The target was an archaeal Lrp/AsnC family transcriptional regulator.

Target sequence: MINGLSSRWFEGIFIETAFVLIKALPMKERDVYASLLQMESVVETHSVYGEYDLVARVDFEDSRAMTRFLIEEMRAIPGVLKTETLVSAEV

Starting binder sequence: DNLLIRLAREGERLARAAAENGLDVSNIRLAGGVRARMDADGNVFLTITEVIEQNGWRVTIDQVLEIFRDAAGEERFILHTRVIFERLQ

The two are predicted to dock like this:
């Protein structure tokens, strides 16, 4: 079911960059930050104030890479409670 | 090509036609769960939201297609996508 997202909603869309807002579990913020820095697609990571703890800028080769990142890679990071990914692309 | 883009073109036509006939276009609901909105500048926004709960996560996908005319008068389409993953308690 979740894997079907890219086949319906991202088909035919050129996407290179996304911004990901991350909420970590209490006392896991540094561990999550360190995990993000190990990921090849993550080009920037910053601490922020407010509802979220971190923001990451992430670059993708294509929509398939983006889907794998959102569905598989982000969810595999220990200590992540919530993410919000923002993508804007001309179509 | 893309289902959202096709729905956007139909939604834009309906929103503009409604505006030309003096109807309120601020929150028109279209087939497929798409909502149409037009701002004061004539920009059209088509919105769809999907929520999936699976494997201990809630996934929310919001897509907004922005339709506007640039300075040269060409119609432009920007797709704004927001994907939220929340771990369920």
């Amino acid at each position: 079911m979740i894997n079907g997202l890219s086949s319906r909603w991202f088909e035919g869309i050129f996407i290179e960059t996304a911004f990901v807002l991350i909420k970590a579990l209490p006392m896991k913020e540094r561990d999550v930050y360190a995990s993000l820095l190990q990921m090849e697609s993550v080009v920037e990571t910053h601490s922020v104030y407010g509802e979220y703890d971190l923001v990451a800028r992430v670059d993708f080769e294509d929509s398939r890479a983006m889907t794998r990142f959102l569905i598989e890679e982000m969810r595999a990071i220990p200590g992540v409670l919530k993410t919000e990914t923002l993508v804007s692309a001309e179509v | 090509d893309n289902l959202l883009i096709r729905l956007a073109r139909e939604g834009e036509r309906l929103a503009r036609a409604a505006a030309e006939n003096g109807l309120d276009v601020s929150n028109i609901r279209l087939a497929g769960g798409v909502r149409a909105r037009m701002d004061a500048d004539g920009n059209v926004f088509l919105t769809i939201t999907e929520v999936i709960e699976q494997n201990g996560w809630r996934v929310t996908i919001d897509q907004v297609l922005e339709i506007f005319r640039d300075a040269a008068g060409e119609e432009r389409f920007i797709l704004h996508t927001r994907v939220i993953f929340e771990r369920l308690q």

All structures and binding changes described here were computed, and none was checked by measurement.

## Mutant 1

With isoleucine 84 to arginine and arginine 87 to alanine installed, the binder was predicted to be far inferior to the starting design, which remained the template. In binder strand 5, Ile84 had rested against target Lys82 and Glu84, and Arg87 had shared a backbone hydrogen bond with target Leu81. The mutant could not be placed reliably on the target, so no new contacts explained the loss.

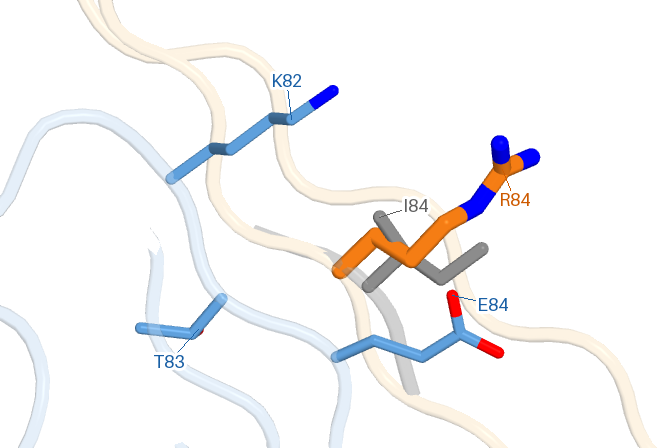
Isoleucine 84 to arginine, with the old side chain gray, the new one orange, and target Lys82, Thr83 and Glu84 blue. These views use one predicted model apiece and draw its polar contacts as dashes; only those that persist from model to model count as bonds in the text.

## Mutant 2

Glutamine 63 to phenylalanine with isoleucine 84 to arginine was expected to impair binding. In strand 4, Phe63 touched target Trp9 and Phe10 but gave up glutamine's hydrogen bond to the Trp9 backbone. Arg84 kept contact with target Glu84 but lost Lys82, perhaps through charge repulsion. Binder Glu50 and Ile61 also lost their contacts with target Trp9 and Leu5, respectively. Either replacement could have been responsible.

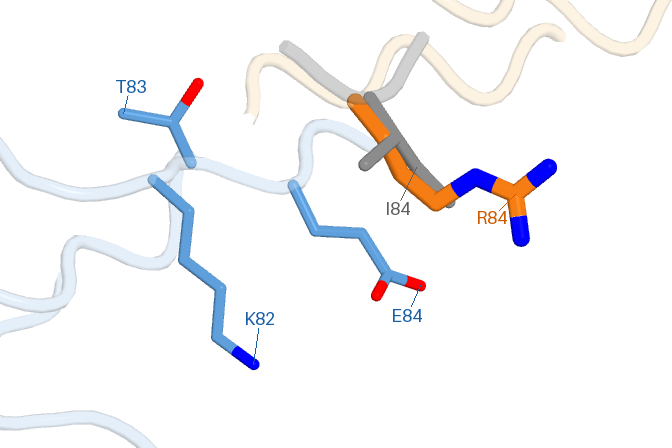
Isoleucine 84 to arginine, beside target Lys82, Thr83 and Glu84.

## Mutant 3

Against the template, valine 83 to isoleucine was predicted to make a better binder. This strand 5 position kept its backbone hydrogen bond with target Thr85 and now reached target Trp9 and Phe10. Isoleucine shares valine's strand-friendly beta branching, and its extra carbon probably improved the fit against those rings. This mutant became the template.

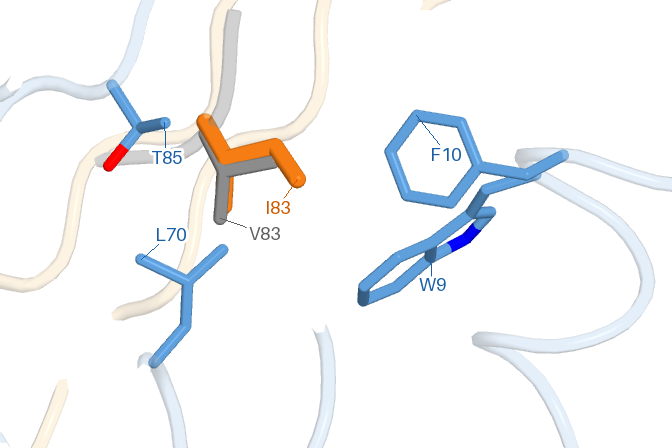
Valine 83 to isoleucine, with target Trp9, Phe10, Leu70 and Thr85.

## Mutant 4

With isoleucine 48 to lysine and phenylalanine 77 to glutamine, the modelled grip was tighter than before. Neither residue at position 48, in strand 3, held a lasting target contact. In strand 5, Gln77 retained the backbone hydrogen bond with target Val91 but lost the ring's packing there. The contacts did not explain the gain. Both replacements entered the template.

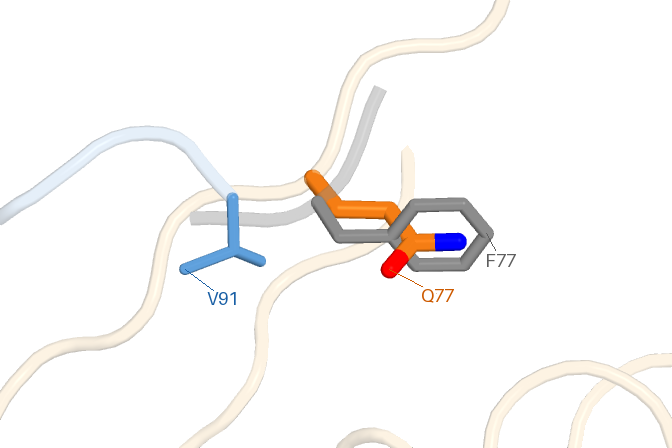
Phenylalanine 77 to glutamine, beside target Val91.

## Mutant 5

Isoleucine 78 to tyrosine, placed in the template, left predicted binding about where it was. The strand 5 isoleucine had only grazed target Ser88, Ala89 and Glu90, whereas tyrosine lay against Ala89 and Glu90 and hydrogen-bonded to the latter. Such a bond may simply replace one to water. The tyrosine was not kept.

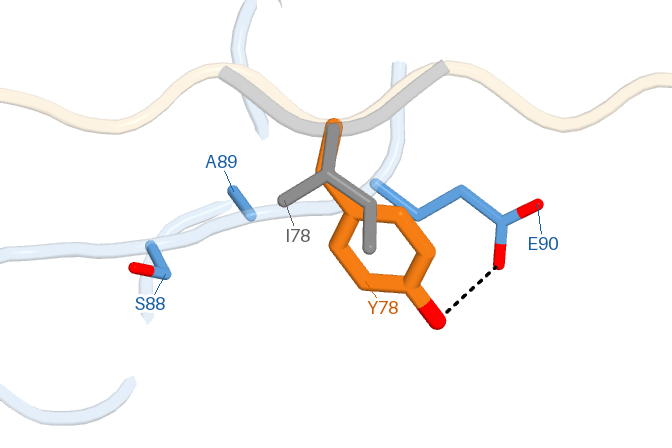
Isoleucine 78 to tyrosine, with target Ser88, Ala89 and Glu90.

## Mutant 6

With asparagine 2 to glutamine, predicted binding weakened. Asn2, in the binder's opening loop, had brushed target Trp9 and Arg8, while the longer glutamine found no consistent partner. Binder Leu79 gained contact with target Val91. These small differences offered no clear explanation, and the template stood.

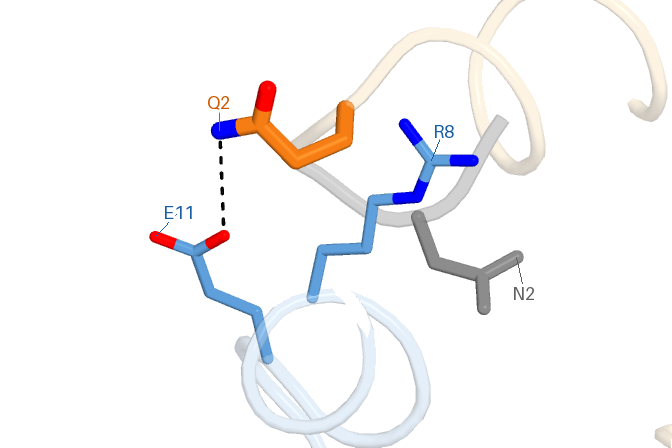
Asparagine 2 to glutamine near target Arg8 and Glu11, with the old binder overlaid on the new pose.

## Mutant 7

With isoleucine 52 to tyrosine installed, the binder was predicted to be far inferior. Neither side chain at this strand 3 position engaged the target consistently, yet the binder settled differently on it. The bulkier ring may have been hard to accommodate in the earlier arrangement, although no contact demonstrated that. Ile52 stayed.

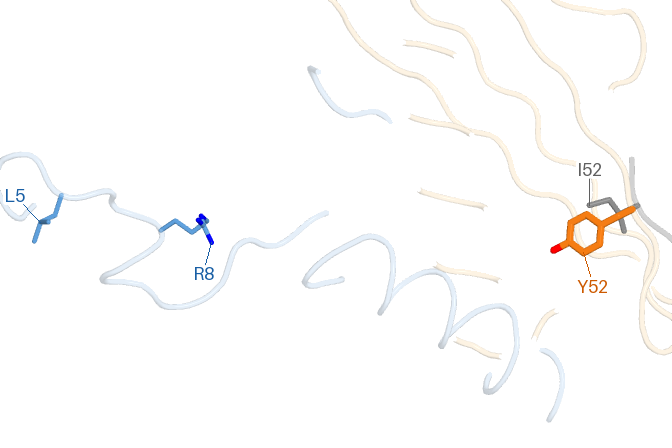
Isoleucine 52 to tyrosine, with target Leu5 and Arg8.

## Mutant 8

Arginine 82 to lysine with isoleucine 83 to histidine was expected to impair binding. In strand 5, the new lysine preserved the salt bridge to target Glu84 but lost arginine's packing against target Leu86. His83 kept the backbone bond to target Thr85 but leaned on target Leu70 instead of Phe10. Losing those nonpolar contacts plausibly outweighed gains elsewhere, at target Ser88 and Val80. Neither replacement was kept.

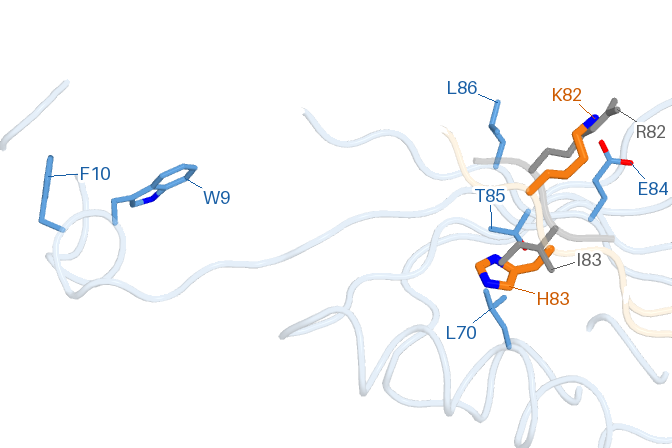
Arginine 82 to lysine and isoleucine 83 to histidine, with target Phe10, Leu70, Glu84 and Leu86.

## Mutant 9

Against the template, glutamine 63 to tyrosine with leucine 79 to valine was predicted to make a much poorer binder. Tyr63 traded the hydrogen bond to the backbone of target Trp9 for packing against that residue. In strand 5, Val79 retained leucine's contact with target Ile13 and backbone bond to Ala89, adding packing against target Ala89 and Val91. Although further contacts appeared around target Trp9 and Glu11, losing glutamine's bond may have mattered more, as in mutant 2.

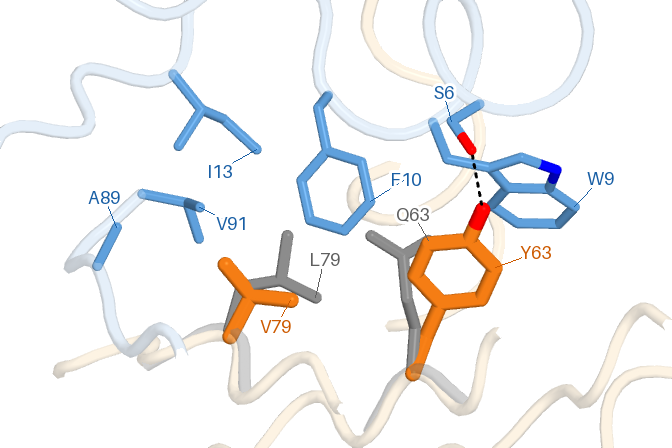
Glutamine 63 to tyrosine and leucine 79 to valine, with target Trp9, Ile13, Ala89 and Val91.

## Mutant 10

With asparagine 2 to threonine and glutamine 54 to leucine, the modelled grip was about as tight as before. Thr2 settled against target Trp9 and Phe10, more closely than asparagine had. In strand 3, position 54 exchanged target Ile2 for Met1 and Ile71, and its backbone hydrogen-bonded to target Arg75. Binder Trp57 also reached target Val80 and Leu81. The added contacts brought no net advantage, so the template stood.

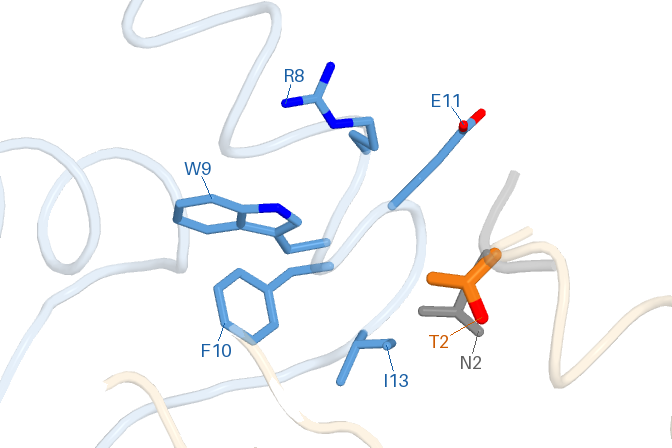
Asparagine 2 to threonine, with target Arg8, Trp9 and Phe10.

## Mutant 11

Glutamine 54 to methionine and arginine 87 to histidine, placed in the template, left computed binding essentially unchanged. Position 54 moved from target Ile2 to Arg75, making both packing contact and a backbone hydrogen bond. His87 reproduced arginine's backbone bond and packing with target Leu81, suggesting that this contact did not require arginine. Neither replacement was carried forward.

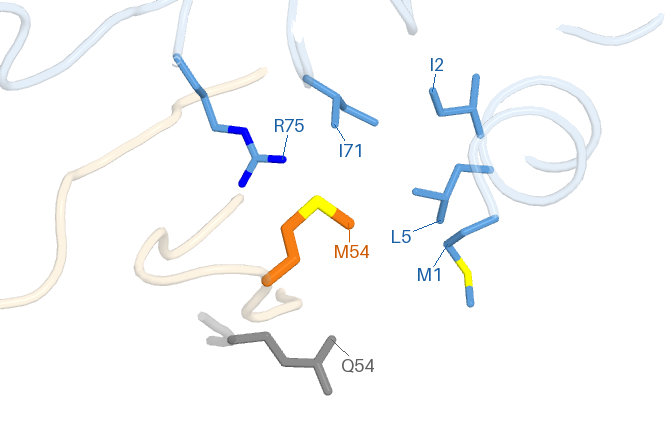
Glutamine 54 to methionine, with target Ile2, Ile71 and Arg75.

## Mutant 12

With glutamate 50 to aspartate and phenylalanine 85 to aspartate, predicted binding improved. In strand 3, Asp50 exchanged a salt bridge with target Arg8 for a hydrogen bond and packing with Trp9, while binder Ile52 gained contact with target Met1 and Trp9. In strand 5, Asp85 gave up the ring's contacts with target Leu70 and Ile71, kept the backbone bond to target Thr83, and formed a salt bridge with target Arg75. A surface that looked hydrophobic thus also offered a charged partner. Both replacements entered the template.

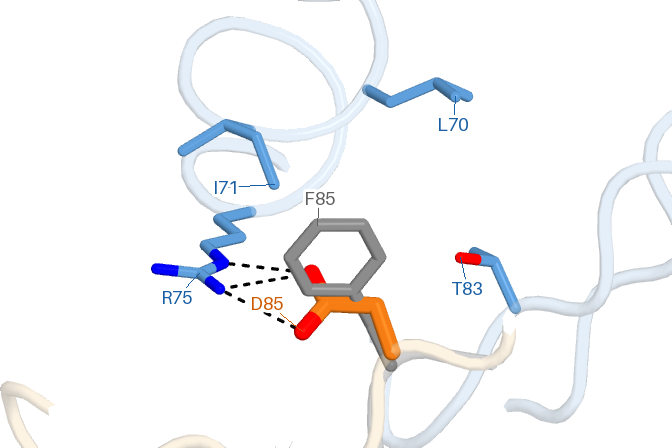
Phenylalanine 85 to aspartate, with target Leu70, Ile71, Arg75 and Thr83.

## Mutant 13

With arginine 82 to tyrosine and isoleucine 84 to lysine installed, the binder was predicted to be inferior. Tyrosine still lay against target Leu86 but could not supply the salt bridge to target Glu84. The lysine only skimmed the target, where isoleucine had nestled against target Lys82 and Glu84. Binder Thr81 also lost its packing with target Val87. Any of these losses could have contributed.

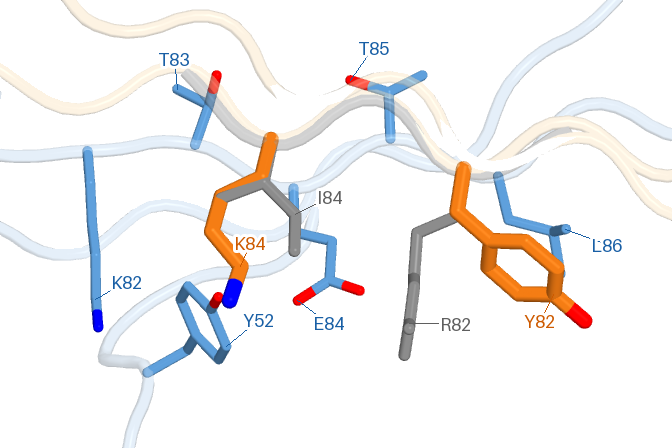
Arginine 82 to tyrosine and isoleucine 84 to lysine, with target Lys82, Glu84 and Leu86.

## Mutant 14

Leucine 79 to valine was expected to make little difference to binding. Valine kept the backbone bond to target Ala89 and added contact with target Ile13 and Val91, while binder Ile5 lost its hold on Ile13. Leu79 stayed. The result pointed toward Tyr63 as the problem in mutant 9, although the template had changed in between.

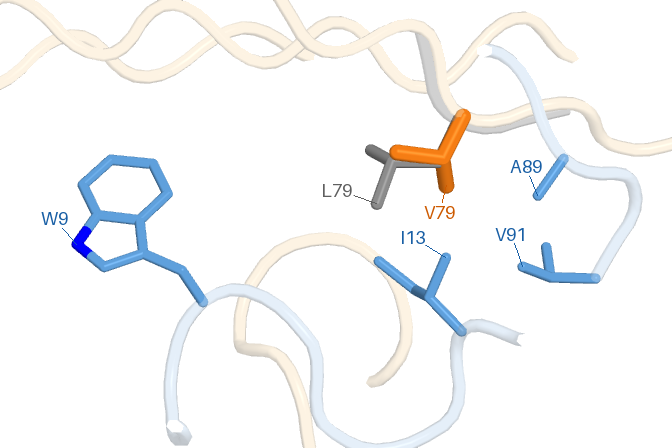
Leucine 79 to valine, with target Ile13, Ala89 and Val91.

## Mutant 15

Against the template, aspartate 85 to phenylalanine was predicted to make a poorer binder. The ring touched target Leu5, Leu70, Ile71 and Arg75, and the backbone bond survived, but the salt bridge disappeared. This reversal isolated one half of mutant 12: with Asp50 present, pairing with target Arg75 was apparently worth more than broad hydrophobic contact. Asp85 stayed.

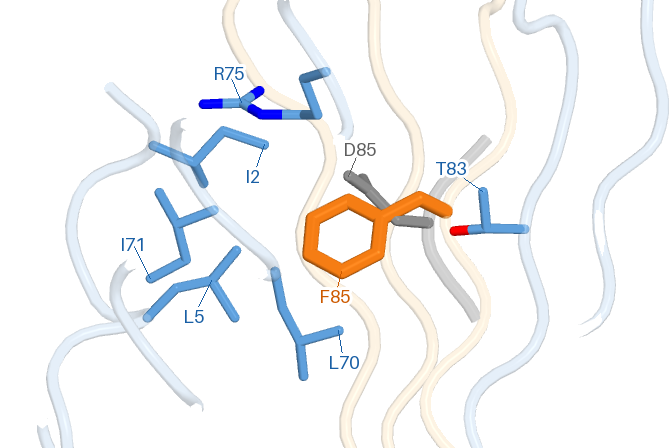
Aspartate 85 to phenylalanine, with target Leu5, Leu70, Ile71 and Arg75.

## Mutant 16

With aspartate 50 to glycine and aspartate 85 to serine, the modelled grip was far looser than before. Glycine lost the hydrogen bond and packing with target Trp9. Serine kept the backbone bond to target Thr83 but lost the salt bridge to Arg75. The binder shifted, and its N-terminal residues released target Trp9, Glu11 and Ile13. The aspartates probably helped hold it in place, though their contributions could not be separated here.

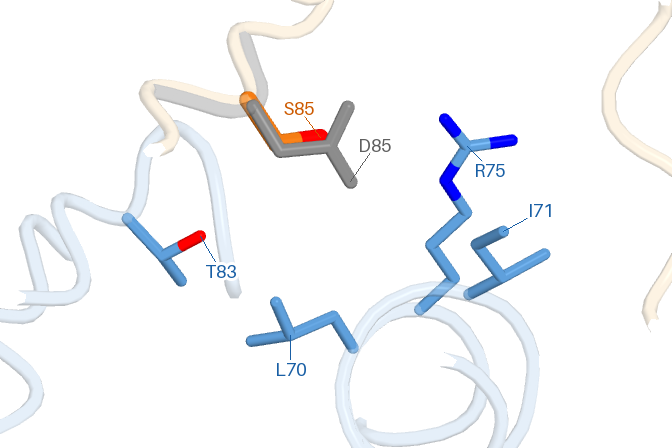
Aspartate 85 to serine, with target Leu70, Ile71, Arg75 and Thr83.

## Mutant 17

Leucine 79 to tyrosine, placed in the template, left predicted binding roughly where it was. The backbone bond to target Ala89 persisted, and the ring reached target Phe10 and Ile13. However, binder Gln63 lost its bond to target Trp9, and binder Ile52 left target Met1. Gains and losses may have cancelled, and leucine was retained.

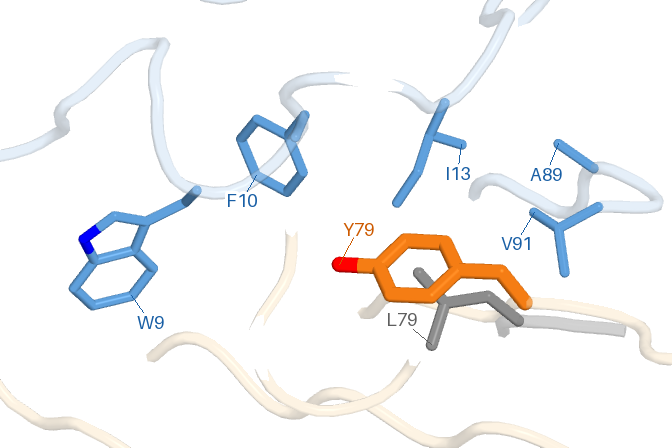
Leucine 79 to tyrosine, with target Phe10, Ile13 and Ala89.

## Mutant 18

With asparagine 2 to threonine and isoleucine 83 to leucine, predicted binding weakened. Thr2 touched target Trp9 but lacked the hydrogen bond that Asn2 made to its backbone in this template. Leu83 kept the contacts with target Phe10 and Thr85 and added Trp9, while binder Asp50 lost its packing there. The missing hydrogen bond or leucine's different branching could have accounted for the decline.

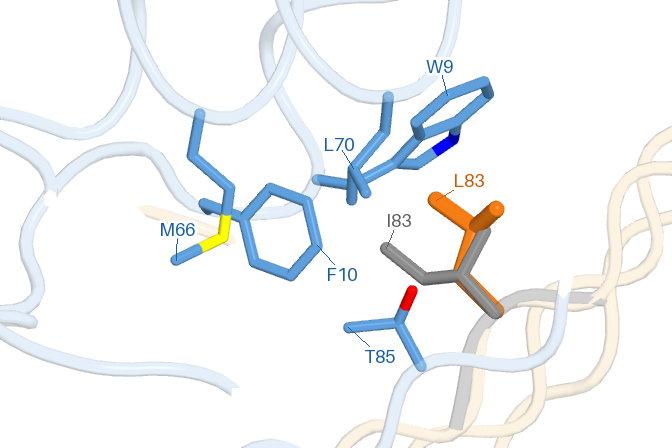
Isoleucine 83 to leucine, with target Trp9, Phe10 and Thr85.

## What the predictions favored

The best design was mutant 12, predicted to bind far better than the start. It carried Lys48, Asp50, Gln77, Ile83 and Asp85.

Final binder sequence: DNLLIRLAREGERLARAAAENGLDVSNIRLAGGVRARMDADGNVFLTKTDVIEQNGWRVTIDQVLEIFRDAAGEERQILHTRIIDERLQ

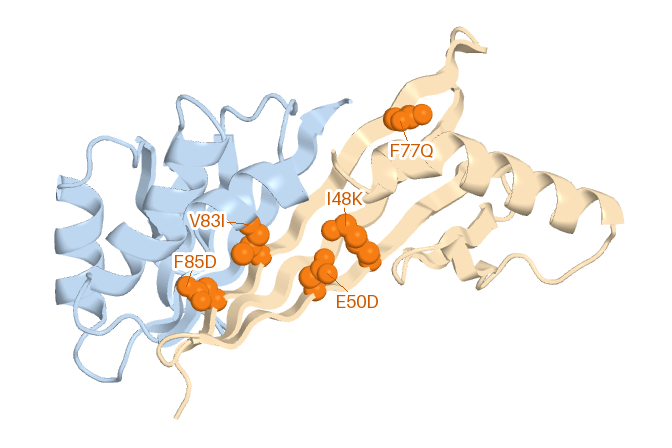
The final complex, with the target pale blue, the binder pale orange, and side chains differing from the start as orange spheres.

The predictions favored a binder whose strand 5 paired with the target's Leu81 to Val91 stretch through the backbones of positions 77, 79, 81, 83, 85 and 87. Along it, the preferred side chains were isoleucine at 83 against target Phe10 and aspartate at 85 opposite target Arg75. Paired replacements also supported arginine at 82, spanning target Glu84 and Leu86, and isoleucine at 84. Around target Trp9, the favored binder residues were the hydrogen-bonding Asn2, Asp50 and Gln63, together with the aliphatic Ile52.

The predictions argued against glutamine at binder position 2, tyrosine at 52 and phenylalanine at 85. Less directly, they disfavored aromatic rings at 63, positive charge at 84, and removing both aspartates at 50 and 85. Positions 54, 78 and 79 tolerated change, but extra contacts there did not improve predicted binding.